# Designing a minibinder against a DUF1579 domain-containing protein

Target, a DUF1579 domain-containing protein from Nocardioides: MVDLTALPPGLYRGTVSGEESGDCQCRIEVRRLTEHALSLDYEAVGLDGLQHVEHTIVTSSALHVTAGEFPDVVTFRMSATGQYVADGAPFPMEIHAGWDGGSLTWAWHWAVPGEDLREKSRATTRPVR

Starting binder: RRRYLADLSPATAAEVLAAQRDYREERPKLKSGRARWRAFKEFMRRLWRILSDDLERRRRARR

A model of the two together, with the target as the first chain:
């Protein structure tokens, strides 16, 4: 299981690849909010400028996400198998996040009802010097 | 973890399929990444509305 509360604060840069986004630049700003919580502010930037934004409060067991796709904050809770699973959303969504000490990955899995849940996008980022 | 929402009424399933078809037909016509993201957001908001309305209808039907 990943512990995202251990992420070093600062700017992370990389790329996101996805079915809906295509290839974009990705920026993630991590800030320590409390001993127990971080903010993770995610931007996808393409040739047209800023294309997509997510703001997340990270705790040891949950992600609290706001994005333009959602009418409200969506809470994702850590599952027994290590992915964050949306609670209370009307269709299945998961965030698969990883931190290995040098690379932060952030992948969305979701499905239209009647389809299998699968990876729709994956961001791979590294801390900026 | 893999979940199917096979319990949708035929009417709700038709609305979901229509939303998906409309999005899949519109997206290739869009020329910029920003336009594609906007279309995706609108599609997700539409799905959210359709499925939330279905859940509300089911709740009322159980009264």
């Amino acid at each position: 299981m990943v512990d995202l509360t251990a992420l070093p604060p600062g700017l992370y840069r990389g790329t996101v690849s996805g079915e809906e986004s295509g290839d974009c630049q990705c920026r993630i700003e991590v800030r320590r909010l409390t001993e127990h919580a971080l903010s993770l502010d995610y931007e996808a930037v393409g040739l047209d400028g800023l294309q997509h934004v997510e703001h997340t409060i990270v705790t040891s067991s949950a992600l609290h996400v706001t994005a333009g796709e959602f009418p409200d904050v969506v809470t994702f809770r850590m599952s027994a198998t290590g992915q964050y699973v949306a609670d209370g959303a009307p269709f299945p969504m998961e965030i698969h996040a990883g931190w290995d000490g040098g690379s932060l990955t952030w992948a969305w899995h979701w499905a239209v009802p009647g389809e299998d849940l699968r990876e729709k996008s994956r961001a791979t980022t590294r801390p900026v010097r | 973890r893999r979940r199917y929402l096979a319990d949708l009424s035929p009417a709700t399933a038709a609305e979901v399929l229509a939303a998906q078809r409309d999005y899949r037909e519109e997206r290739p016509k869009l020329k910029s990444g920003r336009a594609r993201w906007r279309a995706f957001k609108e599609f997700m908001r539409r799905l959210w509305r359709i499925l939330s309305d279905d859940l509300e209808r089911r709740r009322r039907a159980r009264r």

All structures and outcomes here come from comparing computed models, not from measurements.

1. Q: In binder helix 2, Phe40 touches target Glu20, Glu69 and Trp110, and Lys41 touches Glu69. What does Phe40→Glu + Lys41→Ser do to binding? A: It enhances predicted binding and becomes the working design. Ser41 hydrogen-bonds to target Glu69, while binder Phe43 and Leu47 gain contacts with target Trp110 and Phe91. Either gain could help.

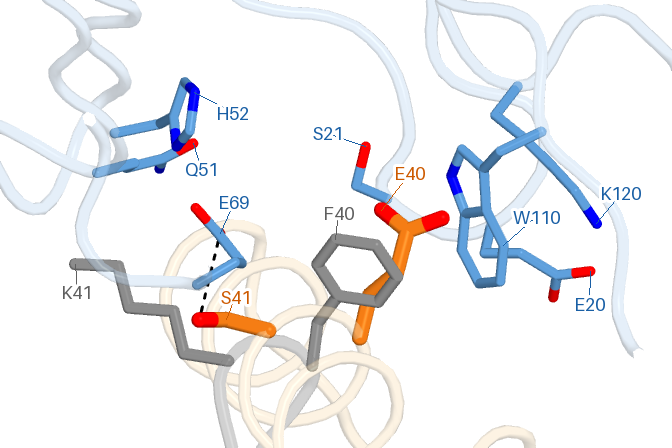
Phe40→Glu + Lys41→Ser near target Glu20, Glu69 and Trp110, with old side chains gray, new ones orange and target residues blue. The close-ups each come from a single predicted structure, whose polar contacts are dashed; the text counts only contacts that most of the models share.

2. Q: The binder's Arg1, in the opening loop, has no steady contact, while Tyr23 in helix 1 rests against target Glu20. Is binding preserved with Arg1→Tyr + Tyr23→Val? A: No, predicted binding is reduced. Tyr1 reaches target Pro92, but the shorter Val23 leaves Glu20, possibly the greater effect.

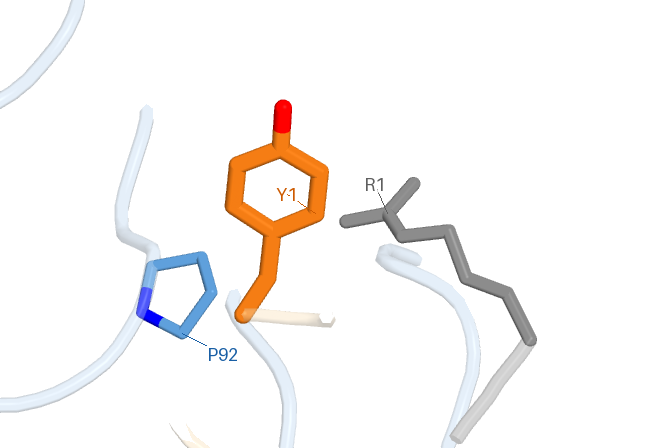
Arg1→Tyr near target Pro92, with the old binder laid onto the new pose.

3. Q: In helix 2, Arg34 touches target Asp48 and Gln51, and Ser41 bonds to target Glu69. Any binding penalty from Arg34→His + Ser41→Thr? A: Yes, a predicted penalty. Thr41 keeps its hydrogen bond, while His34 bonds to Gln51 through its backbone but leaves Asp48. That acidic site may prefer arginine.

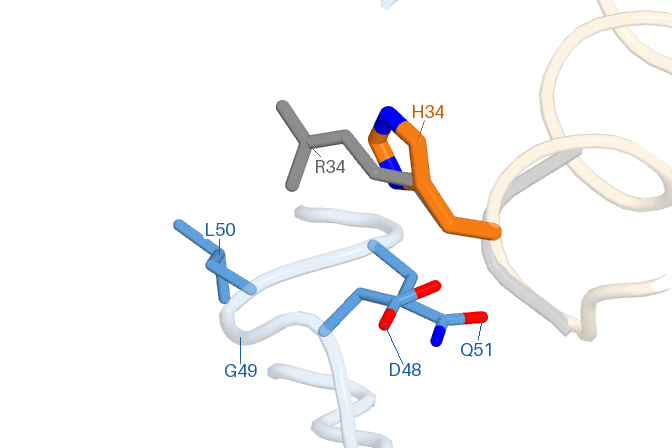
Arg34→His near target Asp48 and Gln51.

4. Q: Loop residue Arg2 grazes target Gly114, and Trp37 in helix 2 covers target Ser21, Cys24, Gln51 and His52. Is Arg2→Leu + Trp37→Lys stronger, weaker or unchanged? A: Stronger by prediction, so both changes carry forward. Lys37 keeps Gln51 and His52, and binder Arg27 and Arg34 gain hydrogen bonds to target Glu19 and Asp48. Lysine may suit the acidic surroundings, though neither change is isolated.

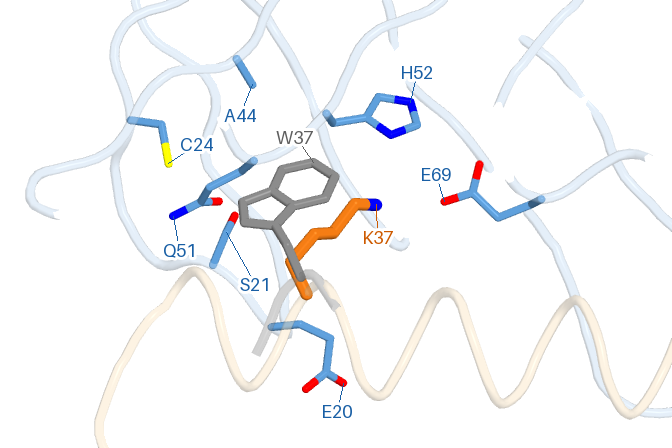
Trp37→Lys near target Ser21, Cys24, Gln51 and His52.

5. Q: In helix 2, Lys37 meets target Gln51 and His52, and Arg45 meets target Glu69. True or false: Lys37→Arg + Arg45→Gly would outperform the working design? A: False, it is predicted to underperform. Arg37 loses His52, and Gly45 only skims Glu69. Glycine removes a complementary charge and may loosen the helix.

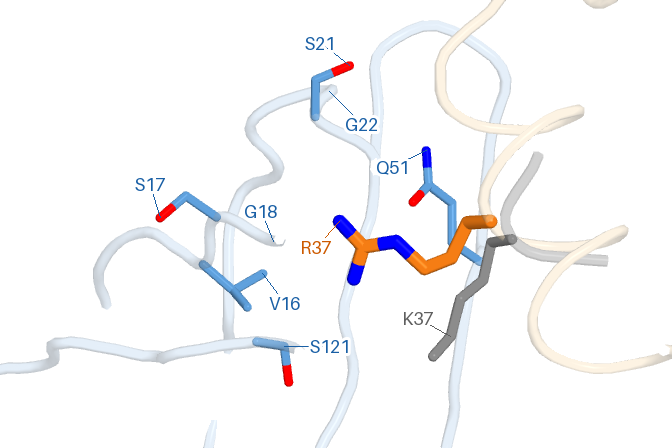
Lys37→Arg near target Ser21 and Gln51.

6. Q: Arg24 in helix 1 forms a salt bridge with target Glu115, and Phe43 in helix 2 lies against target Trp110 and Val112. How does Arg24→Asp + Phe43→Val affect binding? A: It greatly impairs predicted binding. Neither new residue holds a steady contact, so the cost probably combines a broken charge pair with lost hydrophobic packing.

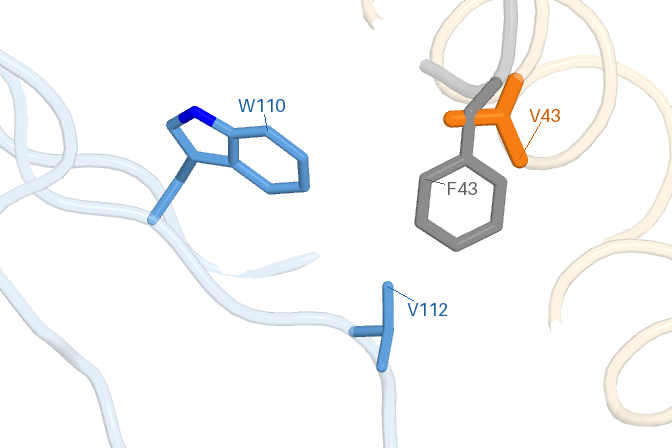
Phe43→Val near target Trp110 and Val112.

7. Q: Along helix 2, Met44 contacts target Glu69, Phe91 and Trp110, and Leu55 contacts target Pro90. Does binding hold with Met44→Arg + Leu55→Gln? A: No, predicted binding falls sharply. Gln55 retains Pro90, but Arg44 loses Phe91 and binder Trp48 loses target Met93. A charge probably fits poorly among these aromatic rings.

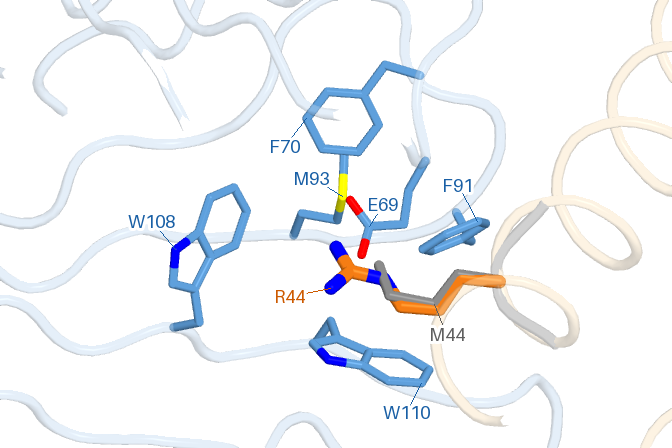
Met44→Arg near target Glu69, Phe91, Met93 and Trp110.

8. Q: The binder's Phe43 and Met44 together cover target Glu69, Phe91, Trp110 and Val112. Any penalty from Phe43→Leu + Met44→Ala? A: Yes, a large predicted one. Leu43 has no steady partner and Ala44 keeps only Glu69. The smaller side chains apparently cannot fill this hydrophobic patch.

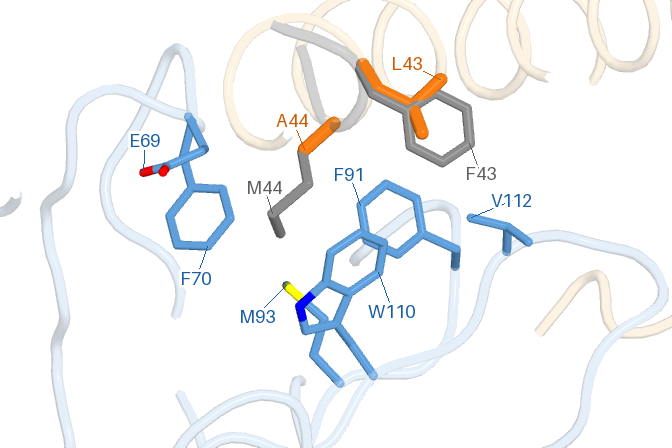
Phe43→Leu + Met44→Ala near target Glu69, Phe91, Trp110 and Val112.

9. Q: In the opening loop, Arg1 brushes target Ala89 and Pro90, and Leu5 sits on target Pro113. Is Arg1→Ser + Leu5→Met a stronger binder, a weaker one or neither? A: A stronger predicted binder, and the new working design. Ser1 settles against target Phe91 and Pro92, Met5 keeps Pro113, and binder Arg45 bonds to the backbone of target Gly68. A small first residue may let the loop lie closer.

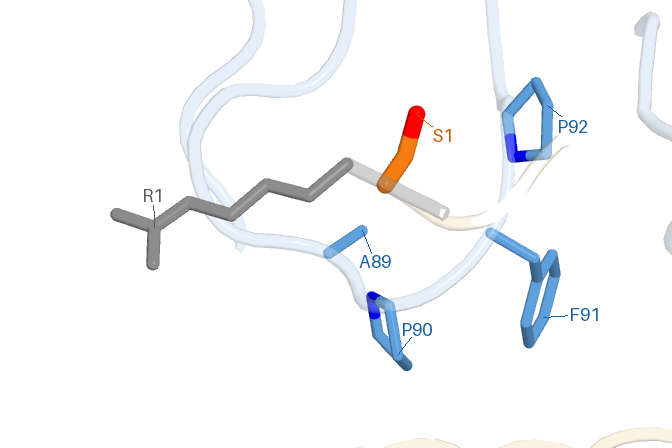
Arg1→Ser near target Ala89, Pro90, Phe91 and Pro92.

10. Q: Loop residue Tyr4 grazes target Pro113 and Gly114, while Lys37 touches target Gln51 and His52. True or false: Tyr4→Asn + Lys37→Arg would beat the working design? A: False, they roughly tie in prediction, and the working design stays. Arg37 adds a hydrogen bond to His52 and a salt bridge with target Glu69, yet the extra contacts bring no net gain.

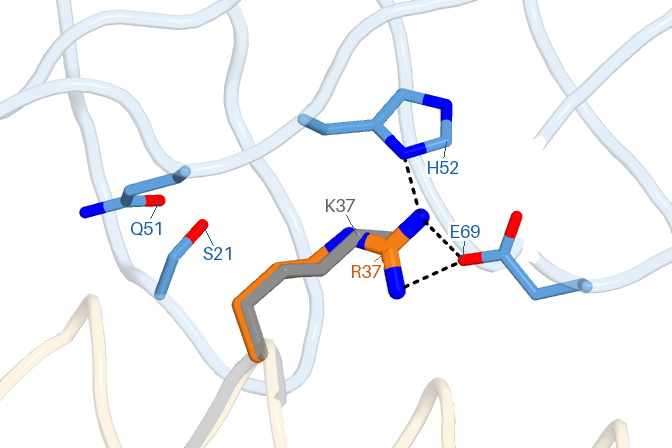
Lys37→Arg near target Gln51, His52 and Glu69.

11. Q: Ser32, between the helices, hydrogen-bonds to target Asp48, as Ser41 does to target Glu69. What does Ser32→His + Ser41→Asn do to binding? A: It severely impairs predicted binding. Both bonds vanish, as do backbone bonds from binder Leu2 and Arg3 to target Pro90 and Gly114. Small hydroxyl side chains seem to suit these acids better.

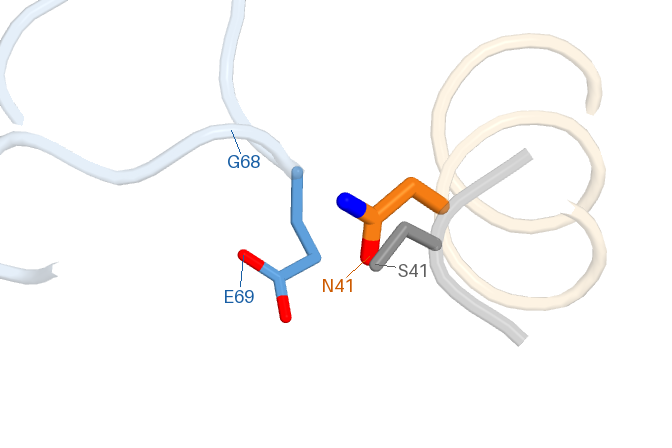
Ser41→Asn near target Gly68 and Glu69.

12. Q: Loop residue Leu8 skims target Pro113, and Leu51 in helix 2 nestles against target Pro90, Phe91 and Pro113. Is binding preserved with Leu8→Ile + Leu51→Phe? A: No, it is predicted to drop steeply. Ile8 has no steady contact, Phe51 loses Phe91, and the opening loop loses its backbone bonds. The ring may be too bulky here.

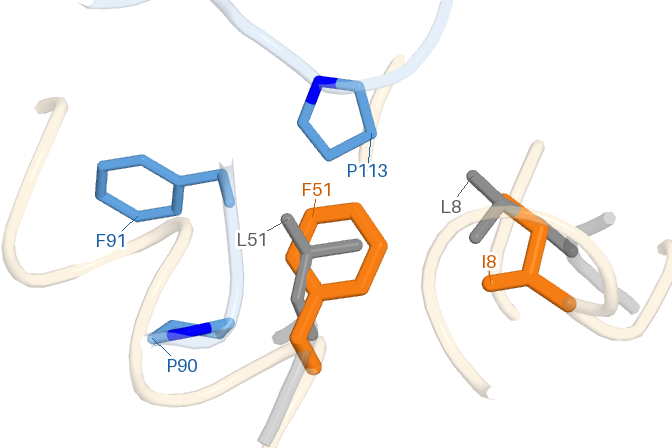
Leu8→Ile + Leu51→Phe near target Pro90, Phe91 and Pro113.

13. Q: Glu40 touches target Trp110 and the like-charged Glu20, while Leu51 meets target Pro90, Phe91 and Pro113. Any cost to Glu40→Lys + Leu51→Ser? A: Yes, a heavy predicted cost. Lys40 only grazes its neighbours, Ser51 keeps just Pro90, and the opening loop's bonds go. Lost packing probably outweighs any relief of charge repulsion.

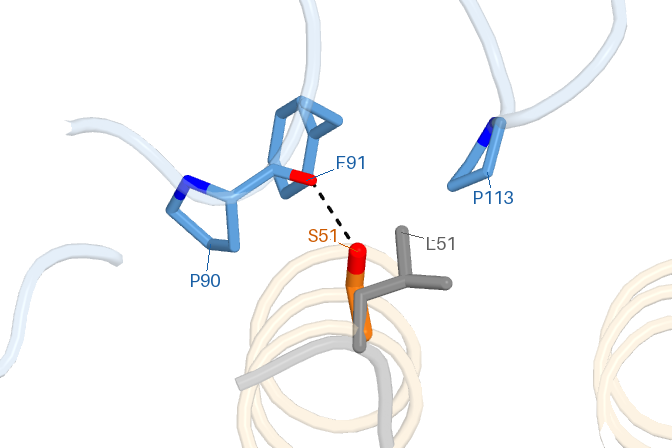
Leu51→Ser near target Pro90, Phe91 and Pro113.

14. Q: Leu8 lightly touches target Pro113, and Leu47 in helix 2 contacts target Phe91 and Val112. Where does Leu8→Phe + Leu47→Tyr belong: stronger, weaker or unchanged? A: Weaker, as modelled. Tyr47 trades Val112 for target Trp110 and Pro113 and bonds to the backbone of target Ala111. The opening loop loses its backbone bonds, perhaps displaced by the added bulk.

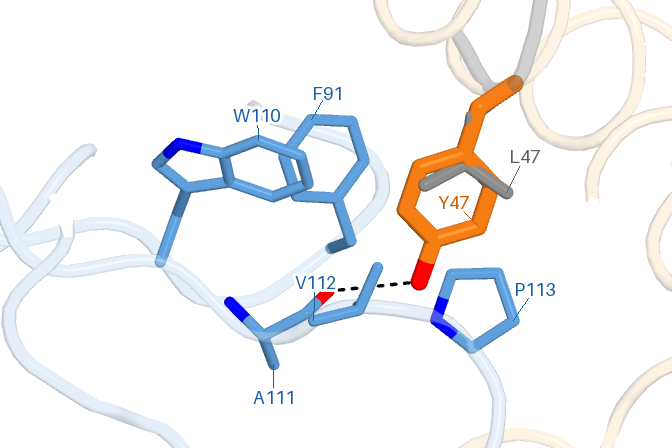
Leu47→Tyr near target Phe91, Trp110, Ala111 and Pro113.

15. Q: Leu2 makes a backbone bond with target Pro90, and Lys37 rests on target Gln51 and His52. True or false: Leu2→Arg + Lys37→Gln would outperform the working design? A: False, it is expected to bind less well. Gln37 keeps both partners, but Arg2 disengages, and binder Arg3 and Arg34 lose backbone bonds. Loop rearrangement or the missing lysine charge could be responsible.

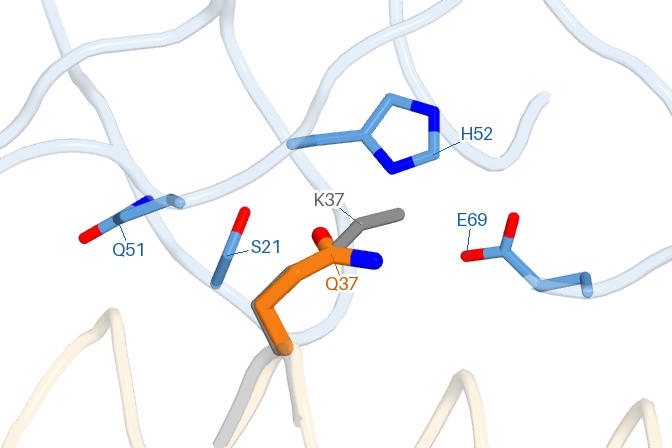
Lys37→Gln near target Gln51, His52 and Glu69.

16. Q: In helix 2, Arg36 bonds to the backbone of target Glu20, and Leu47 touches target Phe91 and Val112. What is the effect of Arg36→Thr + Leu47→Tyr? A: Predicted binding is greatly impaired. Tyr47 again bonds to target Ala111 while the opening loop's bonds disappear. Thr36 also leaves Glu20, which may explain a steeper fall than in variant 14.

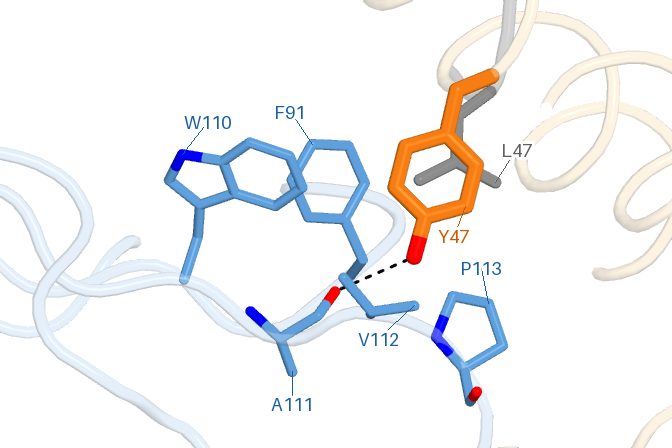
Leu47→Tyr near target Phe91, Ala111, Val112 and Pro113.

17. Q: Ser41 bonds to target Glu69, and Leu47 lies against target Phe91 and Val112. Is binding maintained with Ser41→Pro + Leu47→Phe? A: No, the prediction is far worse, and the binder's placement is too uncertain to read contacts from. Proline lacks a backbone amide hydrogen and may disrupt helix 2.

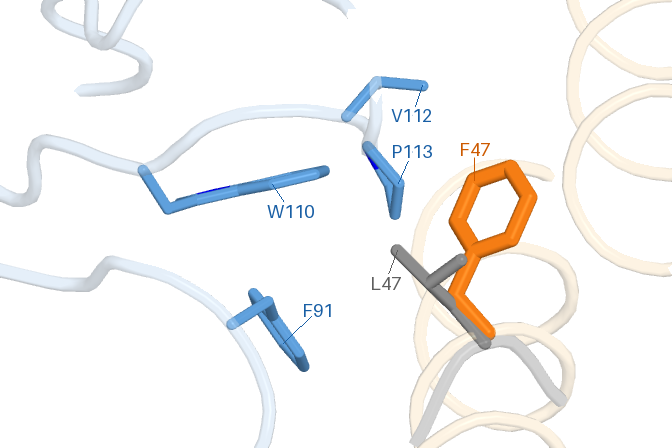
Leu47→Phe with target Phe91, Trp110, Val112 and Pro113.

18. Q: Arg45 engages target Gly68 and Glu69, and Leu47 contacts target Phe91 and Val112. Any binding penalty from Arg45→Ala + Leu47→Ile? A: Yes, a penalty is predicted. Ile47 keeps both partners, but Ala45 loses the Gly68 bond and binder Phe43 slips off target Trp110. Either loss could matter.

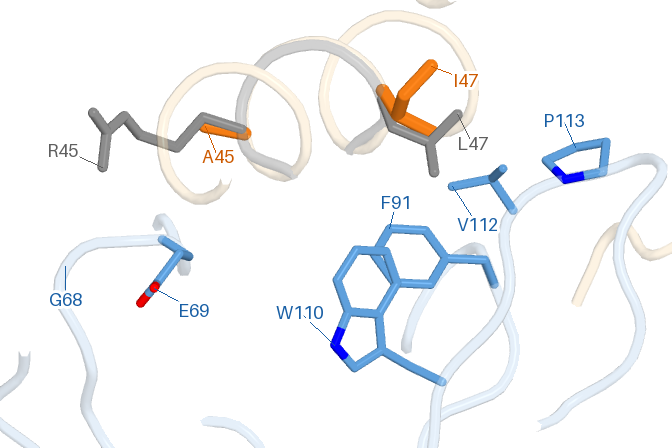
Arg45→Ala + Leu47→Ile near target Gly68, Glu69, Phe91 and Val112.

19. Q: Tyr4 brushes target Pro113 and Gly114, and Arg45 bonds to target Gly68 beside Glu69. Is Tyr4→Ile + Arg45→Leu stronger, weaker or unchanged? A: Weaker in prediction. Ile4 rests on Pro113 and Leu45 adds target Phe70 and Pro71, but the Gly68 bond and the opening loop's bonds are lost. The new packing apparently cannot replace them.

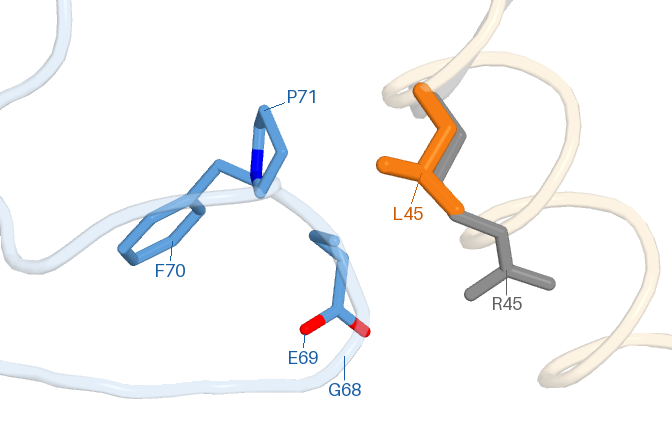
Arg45→Leu near target Gly68, Glu69, Phe70 and Pro71.

The best design overall is variant 9, predicted to bind far better than the start, with a confidently modelled interface. It carries Arg1→Ser + Arg2→Leu + Leu5→Met + Trp37→Lys + Phe40→Glu + Lys41→Ser.

Final binder: SLRYMADLSPATAAEVLAAQRDYREERPKLKSGRARKRAESEFMRRLWRILSDDLERRRRARR

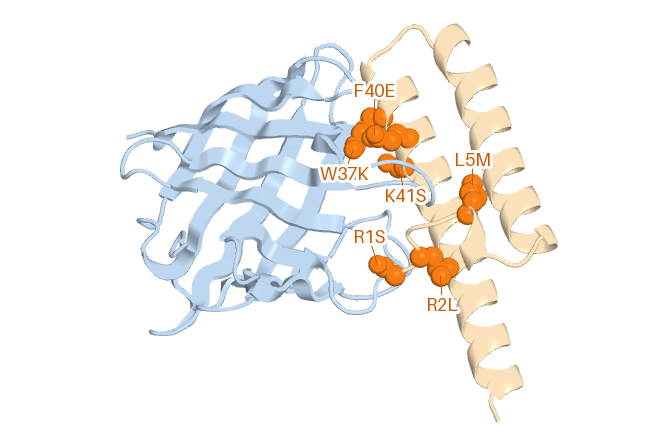
The final complex, with the target pale blue, the binder pale orange and side chains that differ from the start as orange spheres.

What does this target want? Changes came in pairs, so single-position preferences are inferences. The predictions favor a hydrophobic face on helix 2, with Phe43, Met44, Leu47 and Leu51 covering target Pro90, Phe91, Trp110, Val112 and Pro113. Binder Trp48 makes broad contacts alongside them but is never varied.

Around that core, they favor polar partners for the target's acids: Tyr23, Arg27 and Arg36 for target Glu20, Arg24 for target Glu115, Ser32 and Arg34 for target Asp48, and Ser41 and Arg45 for target Glu69. They also favor a positive side chain at binder position 37, and an opening loop that begins with Ser1 and Leu2 and bonds to the target's backbone.

On the binder, the predictions argue against shrinking positions 43, 44 or 51, placing a charge at 44, adding aromatic bulk at 47 or 51, replacing Arg45, and putting proline or glycine into helix 2.